Side-chain changes in a minibinder against a Biomphalaria poly [ADP-ribose] polymerase

The target is poly [ADP-ribose] polymerase from Biomphalaria, possibly a single domain of it, with the sequence: MDLYNPQGHQNEQNLFHGTSPQPIPQINETGFNRSYCGVNGTVYGKGVYFAVNASYSEKYAVPDEQGNKYMYRVKALTGEFIETNQETKYLPKKTGSNRPYDSGGNSNRGIYVIFHDAQVYPEYLITF

The starting minibinder has the sequence: LHIFRFDFDSPEFEEKLKRFVEAMKSKDDELYEKSLRELEEVYKEKLRENSKKLEEELKAEENSQ

In silico complex, binder last:
Amino acid sequence: MDLYNPQGHQNEQNLFHGTSPQPIPQINETGFNRSYCGVNGTVYGKGVYFAVNASYSEKYAVPDEQGNKYMYRVKALTGEFIETNQETKYLPKKTGSNRPYDSGGNSNRGIYVIFHDAQVYPEYLITF
Amino acid sequence: LHIFRFDFDSPEFEEKLKRFVEAMKSKDDELYEKSLRELEEVYKEKLRENSKKLEEELKAEENSQ
């Protein structure tokens, strides 16, 4: 499945993360760790949420007191993907393996839920 | 509109990232855990560098008024 686990050395996807202003200092210093999870919802599990479409992520970009909104564009190592739901606390193990899937979410809506910190790194912080 | 660009461009980060991507494709759990830990170390170092750079840029913009 090249879409979810592409061959070679390029397993990165460009994704977006809209956010309220309060977590930004923590994200900039420590990344998108799991202590941050649940901020943008839990419909597809208790991880950190990212979207293929910036317009989807903009819904989560709550303005600060000066009216500024914030969005990250990130690189995410999504690897092997599995559809998940609100009951997902941990990604299930791959069939015949001791290792869990690499990401979850909803492919139809272009939503990825990432459960491990180093799988995602920011490229841009956009203020708009 | 303002855009701050994070800089993760270094031979060390690129090497650790490539190794972790290879480990993700493998069935070698030891390689996976080791490569992830090594990537996390460089990742955190790069985040601190970028966070400091962002703070310096915001302070410089503030002083330019």

All structures and binding effects described here are predicted by computation, and none has been measured.

The first variant makes the changes F4H and Y43F in the starting design, which serves as the template until a variant surpasses it. In the binder's strand, F4 forms a backbone hydrogen bond with target L125. Y43, in its second helix, lies against target V120 and Y121 and hydrogen-bonds to the V120 backbone. The pair is predicted to be harmful and is dropped. H4 keeps the backbone bond, whereas F43 touches target G31 and Y121 but loses V120. The missing hydroxyl is a plausible cause, although H4 may contribute.

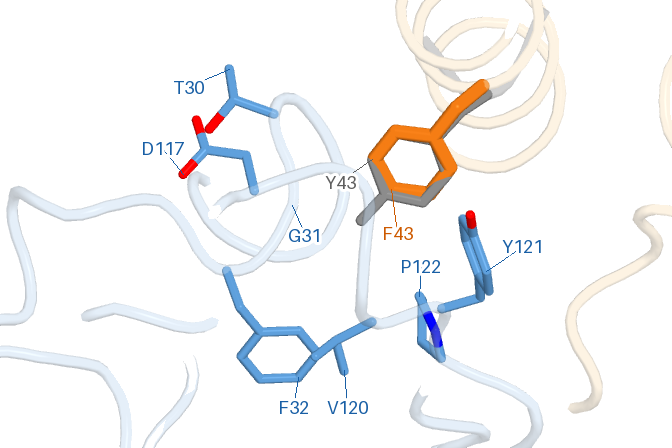
Y43F near target G31, V120 and Y121, with the old side chain in gray, the new one in orange and target residues in blue. Throughout, dashed lines are the polar contacts of just the one model drawn; the description keeps to bonds found in a majority of the models.

Next come H2Y and D29E. Binder H2 pairs through its backbone with target T127, and D29, in the second helix, forms a salt bridge with target R99. These changes are predicted to be harmless, but with no gain the template stays. Y2 preserves the pairing, and binder I3 picks up target I126. The longer E29 leaves R99 to rest on target N98 and hydrogen-bond to its backbone, which suggests that the salt bridge is replaceable.

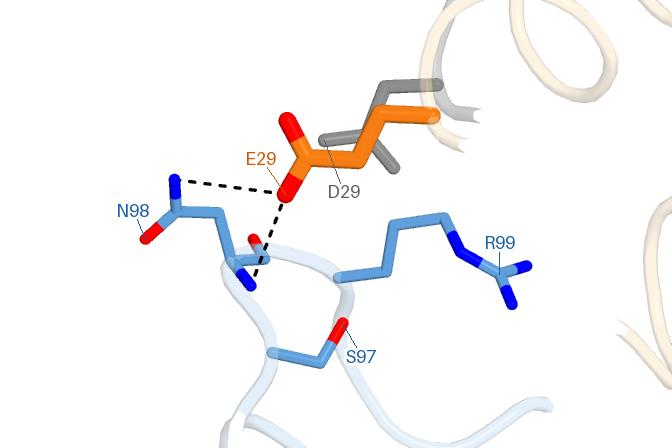
D29E beside target S97, N98 and R99.

H2L alters the same strand position opposite target T127, while Y32D replaces a second-helix ring that rests on target R99. The combination is predicted to be severely harmful and is discarded. No reliable bound arrangement emerges, so new contacts cannot be assigned. Aspartate could in principle pair with arginine, but it may be a poor substitute for a broad ring lying along that side chain.

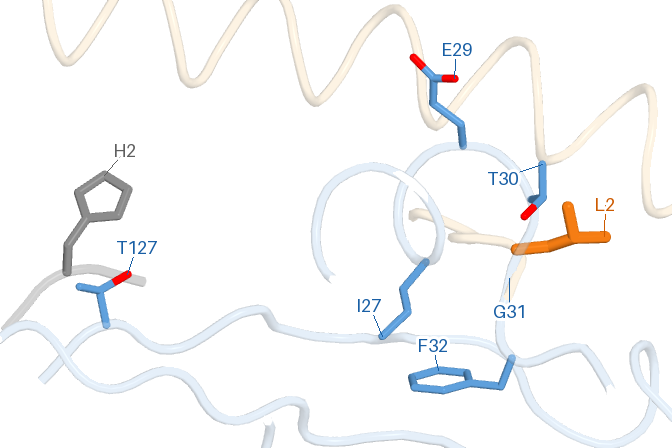
H2L overlaid on the template's pose, with target E29, T30, F32 and T127.

Another variant joins L17V to Y32I. L17, in the binder's first helix, contacts target L77 and Y121, and Y32 covers target R99. The result is again predicted to be very harmful, and neither change is kept. The binder's placement becomes uncertain. Both new residues branch at the beta carbon, which suits helices less well, and both have a shorter reach. Y32 is lost in this variant and the previous one, implicating its ring without isolating it.

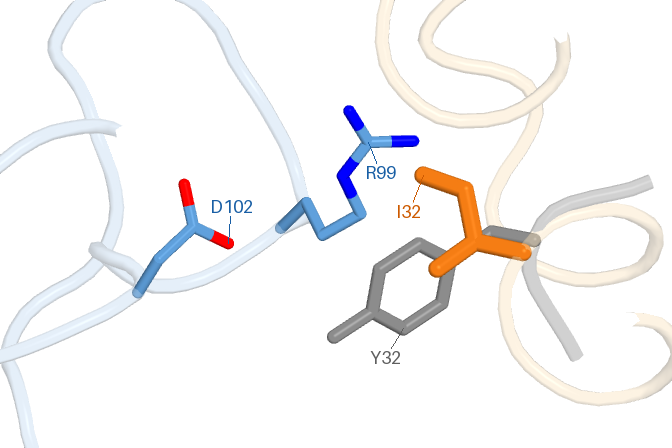
Y32I overlaid on the template's pose, near target R99 and D102.

F4D and F8D replace the binder's strand residue paired with target L125 and a loop residue lying on target Y121 and P122. Together they are predicted to be strongly harmful, so the template stands. The model cannot position this binder with any certainty. Putting carboxylates where nonpolar rings sat probably carries a desolvation cost and may also disturb the binder's fold.

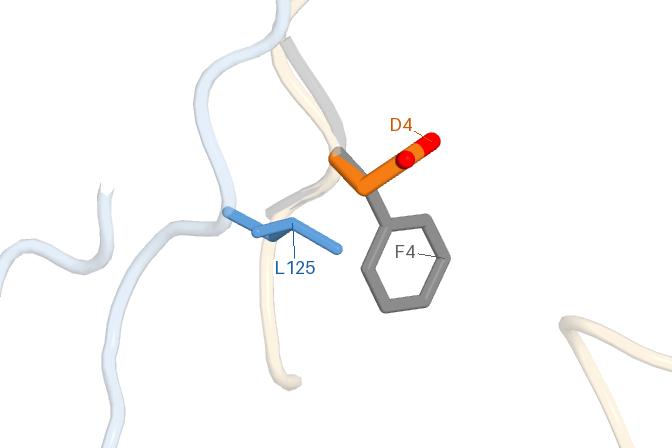
F4D opposite target L125.

F8L is then combined with F20Y. Binder F8 spans target Y121 and P122, and F20, in the first helix, touches target L77. This variant is predicted to be harmful and is set aside. Y20 still meets L77, but L8 retains only Y121. Binder F6 also loses target L125 and binder M24 loses L77, although binder D28 gains a backbone hydrogen bond to target R99. Thinner nonpolar packing is the likely cost.

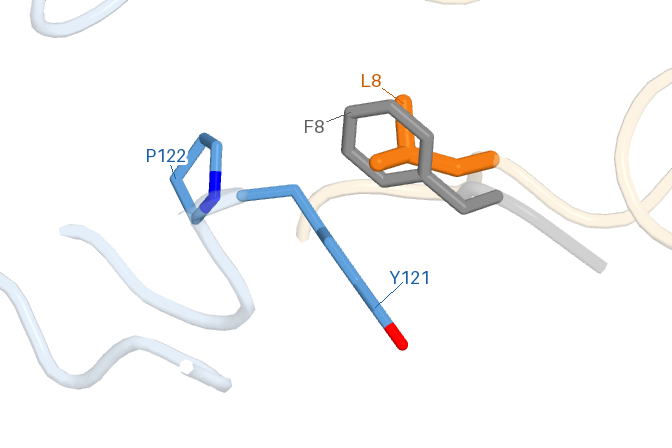
F8L with target Y121 and P122.

The following pair is D28E and L39I. D28, in the loop between the binder's helices, only grazes target R99, while L39, in the second helix, sits against target A118. The changes are predicted to be highly harmful and are rejected. No trustworthy complex is obtained, and the old contacts offer little explanation. Isoleucine's branching may fit the helix poorly, or the loop may depend on aspartate for its shape.

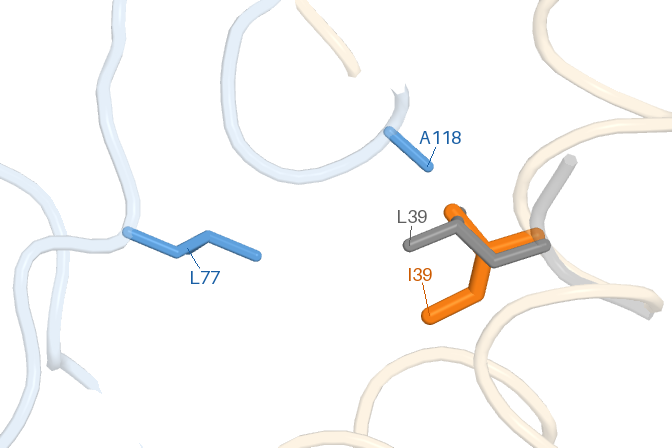
L39I overlaid on the template's pose, near target L77 and A118.

F6H and L47M change residues that both touch target P122. F6, just past the binder's strand, also contacts target Y72, E123, Y124 and L125, and L47, in the second helix, contacts target E29 and T30. The variant is predicted to be severely harmful and goes no further. H6 keeps the backbone bond to E123 and adds hydrogen bonds to target N28 and the P122 backbone, but loses Y72, Y124 and L125. M47 exchanges T30 for N28. The added polar bonds apparently cannot repay the lost packing.

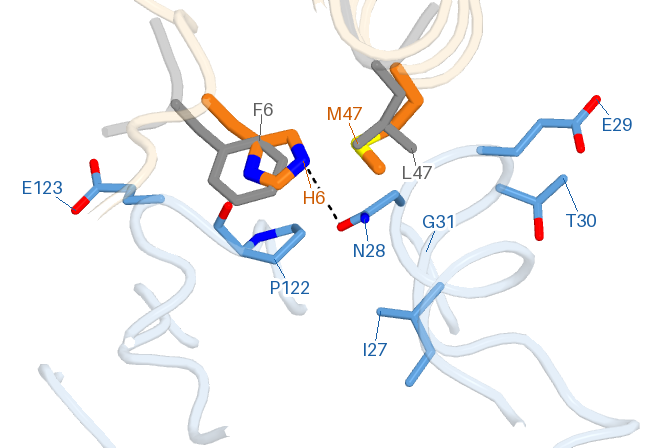
F6H and L47M among target N28, E29, T30, P122 and E123.

With F4M and A23Q, both binder positions start out using their backbones: F4 bonds to target L125, and A23, in the first helix, to target R99. The pair is predicted to be harmful, leaving the template in place. Both bonds survive, but binder F6 no longer touches L125. The F4 ring may help to seat its neighbor, though an effect of Q23 cannot be excluded.

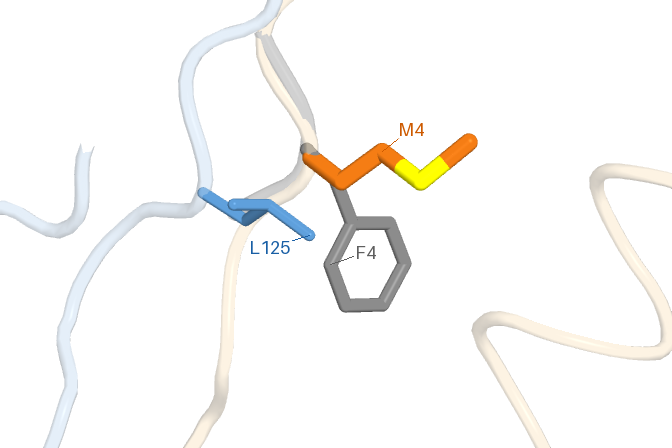
F4M next to target L125.

H2M and L47V revisit the binder's strand position paired with target T127 and its helix position on target E29, T30 and P122. This combination is also predicted to be harmful and is not retained. M2 maintains the pairing and binder Y43 gains target G31, but V47 falls short of P122. Leucine probably has a reach that valine lacks and, judging from the M47 variant, perhaps a better shape than methionine.

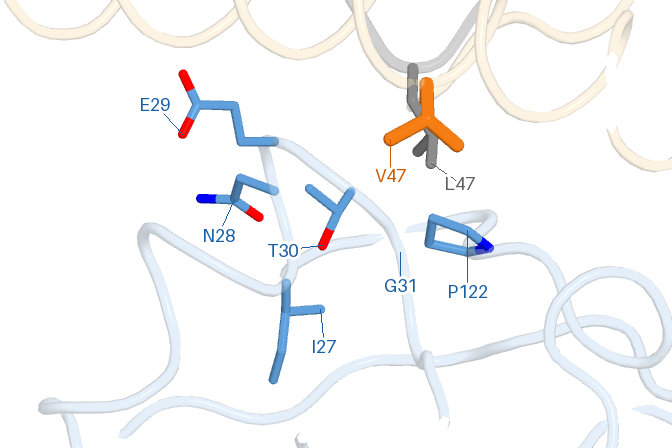
L47V near target E29, T30 and P122.

A further variant carries L1V and F6M. Binder L1 lightly brushes target I126, T127 and F128, while F6 lies against Y72 and the stretch from P122 to L125. The changes are predicted to be harmful and are abandoned. V1 is as loosely engaged as L1. M6 holds Y72, P122 and E123 but gives up Y124 and L125, suggesting that a flexible nonpolar chain fills this site less well than a flat ring.

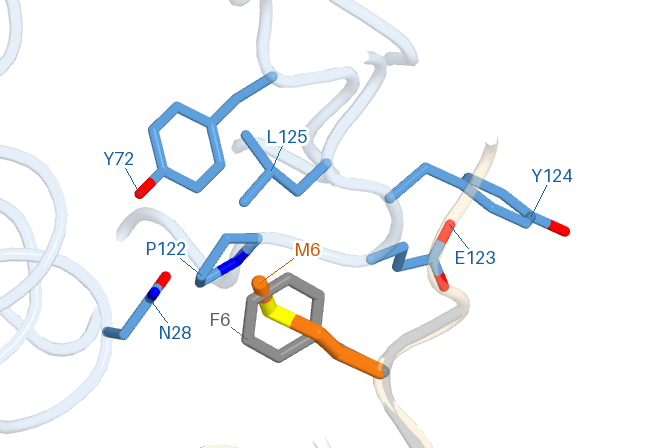
F6M with target Y72, P122, E123, Y124 and L125.

E14R and L54Y lie in the binder's first and second helices, respectively. E14 has no persistent target contact, and L54 just reaches target N28 and L125. The pair is predicted to be helpful, and this variant becomes the template. Y54 settles against L125, R14 faintly touches target L3, and binder Y43 adds packing and a hydrogen bond to the backbone of target D117. The larger ring probably extends the nonpolar contact, though the charge reversal may share the credit.

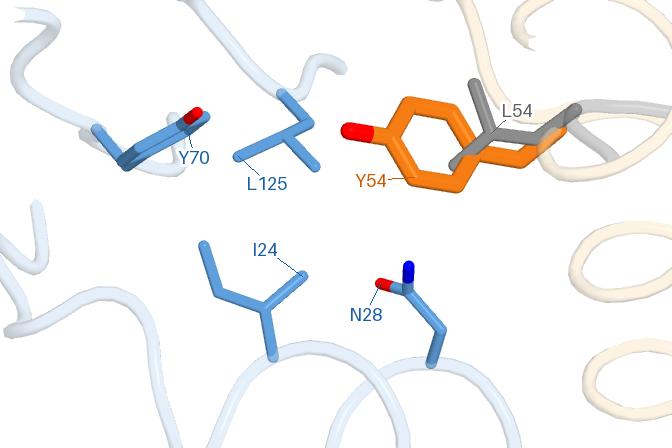
L54Y near target I24, N28, Y70 and L125.

On this template come K27R and E61I. K27, between the binder's helices, makes only glancing contact with target R99, and E61, late in the second helix, has no lasting contact. These changes are predicted to be helpful, and both enter the template. R27 forms a salt bridge with target E80, despite lying near the positive target K94, while I61 stays clear of the target. The bridge is the visible gain, but an indirect effect of I61 is possible.

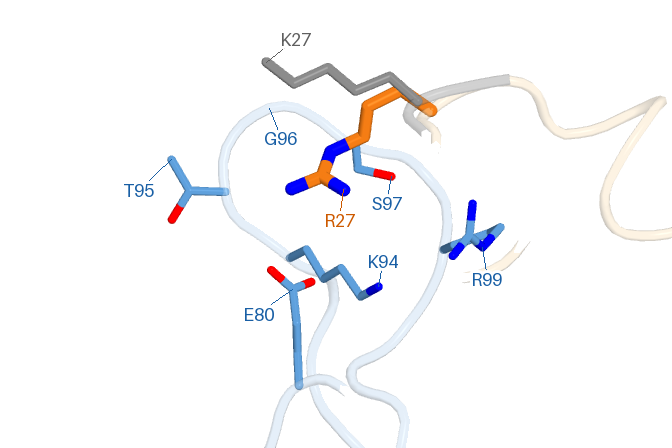
K27R with target E80, K94 and R99.

F6W and F8P follow in the loop after the binder's strand. F6 now touches target N28 as well as Y72 and P122 through L125, and F8 covers target Y121 and P122. The variant is predicted to be very harmful and is discarded. W6 loses Y72 and L125, and P8 makes no steady contact. Tryptophan may be too bulky for the site, while proline both removes an aromatic surface and constrains the loop.

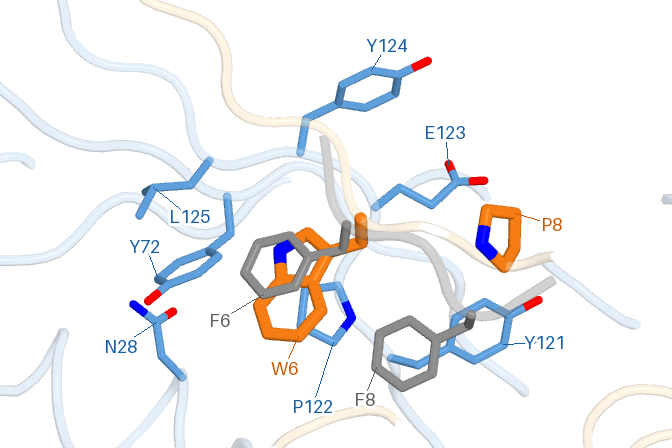
F6W and F8P among target Y72, Y121, P122, Y124 and L125.

In the next variant, I3A shortens a binder strand residue resting on target Y124, and D29W enlarges a helix residue lying against target R99. Their joint effect is predicted to be harmful, so neither is adopted. W29 still contacts R99, but A3 scarcely reaches Y124, and binder V21 loses target L77. A methyl group is probably too small to cover the tyrosine, and removing the negative charge beside R99 may add to the cost.

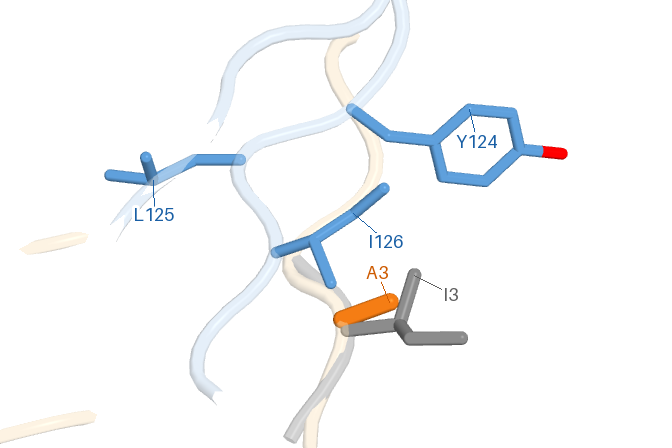
I3A facing target Y124, L125 and I126.

F13Y is then paired with the reversion R27K. F13, in the binder's first helix, lies on target Y121, and R27 bridges to target E80. The pair is predicted to be harmless, with no advantage, and the template is unchanged. Y13 stays on Y121, binder L17 loses that contact, and K27 merely skims target G96 and R99. Either the E80 bridge is worth little, perhaps because K94 is close, or Y13 offsets its loss.

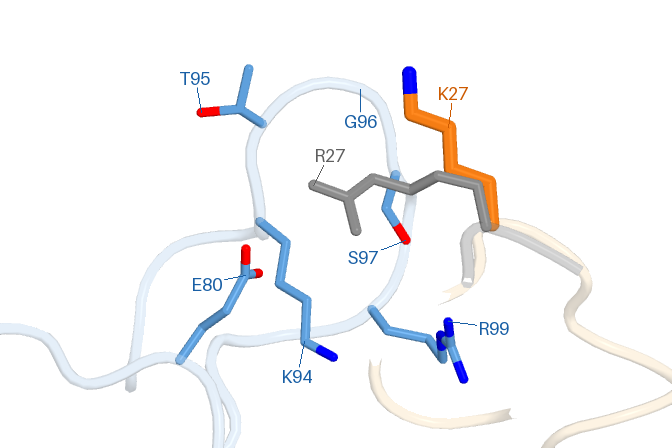
R27K near target E80, K94, G96 and R99.

F13Y is also tried with K46M, leaving R27 in place. Binder F13 touches target Y121, whereas K46, in the second helix, has no stable target contact. This variant is predicted to be helpful and becomes the template. Y13 remains on Y121 and M46 stays off the target. Binder R14 gains a salt bridge with target E12 and a hydrogen bond to Y121, and binder V21 meets target N11, while L17 again loses Y121. A small repositioning of the first helix could explain the gain, which cannot be assigned to either change alone.

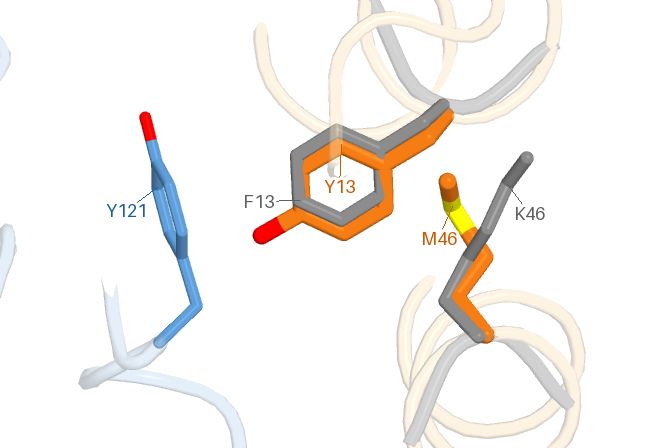
F13Y and K46M shown with target Y121.

This last template is the best design overall. It carries F13Y, E14R, K27R, K46M, L54Y and E61I, has a confidently modelled interface, and is predicted to be a large improvement on the start. Its sequence is: LHIFRFDFDSPEYREKLKRFVEAMKSRDDELYEKSLRELEEVYKEMLRENSKKYEEELKAIENSQ

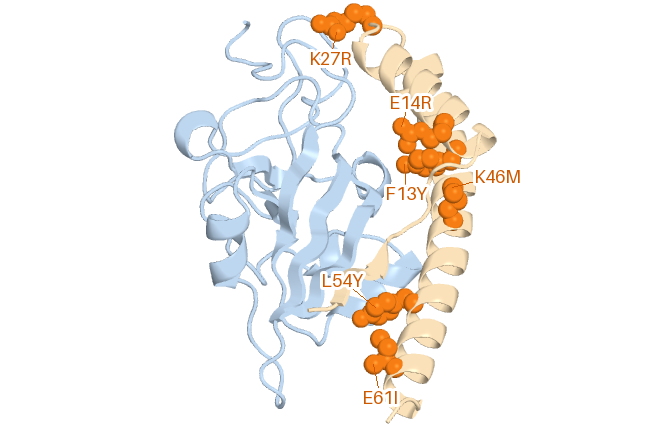
The whole final complex, with the target in pale blue, the binder in pale orange and side chains that differ from the start as orange spheres.

For this target, the predictions favor a binder whose positions 2, 4 and 6 pair through the backbone with target T127, L125 and E123, supported by nonpolar packing. Phenylalanine is preferred at binder positions 4, 6 and 8, with F6 reaching target Y72, Y124 and L125 and F8 covering Y121 and P122. Binder I3 suits target Y124, L47 suits P122, and Y54 suits L125. Nonpolar residues at binder positions 17, 20, 21 and 24 surround target L77. Tyrosines serve at position 13 against target Y121, at 32 against R99, and at 43, where the hydroxyl can bond to the target backbone. Arginines at binder positions 14 and 27 can engage target E12 and E80, and an acidic residue at 29 fits near R99, although these salt bridges appear less essential than the packing.

Since the changes came in pairs, the individual preferences remain inferences. The predictions weigh against replacing the rings at binder positions 4, 6, 8 and 32, against shortening the nonpolar side chains at 3, 17 and 47, against isoleucine at 39, and against removing the hydroxyl at 43. They favor preserving this core and seeking gains at loosely engaged positions around its edge.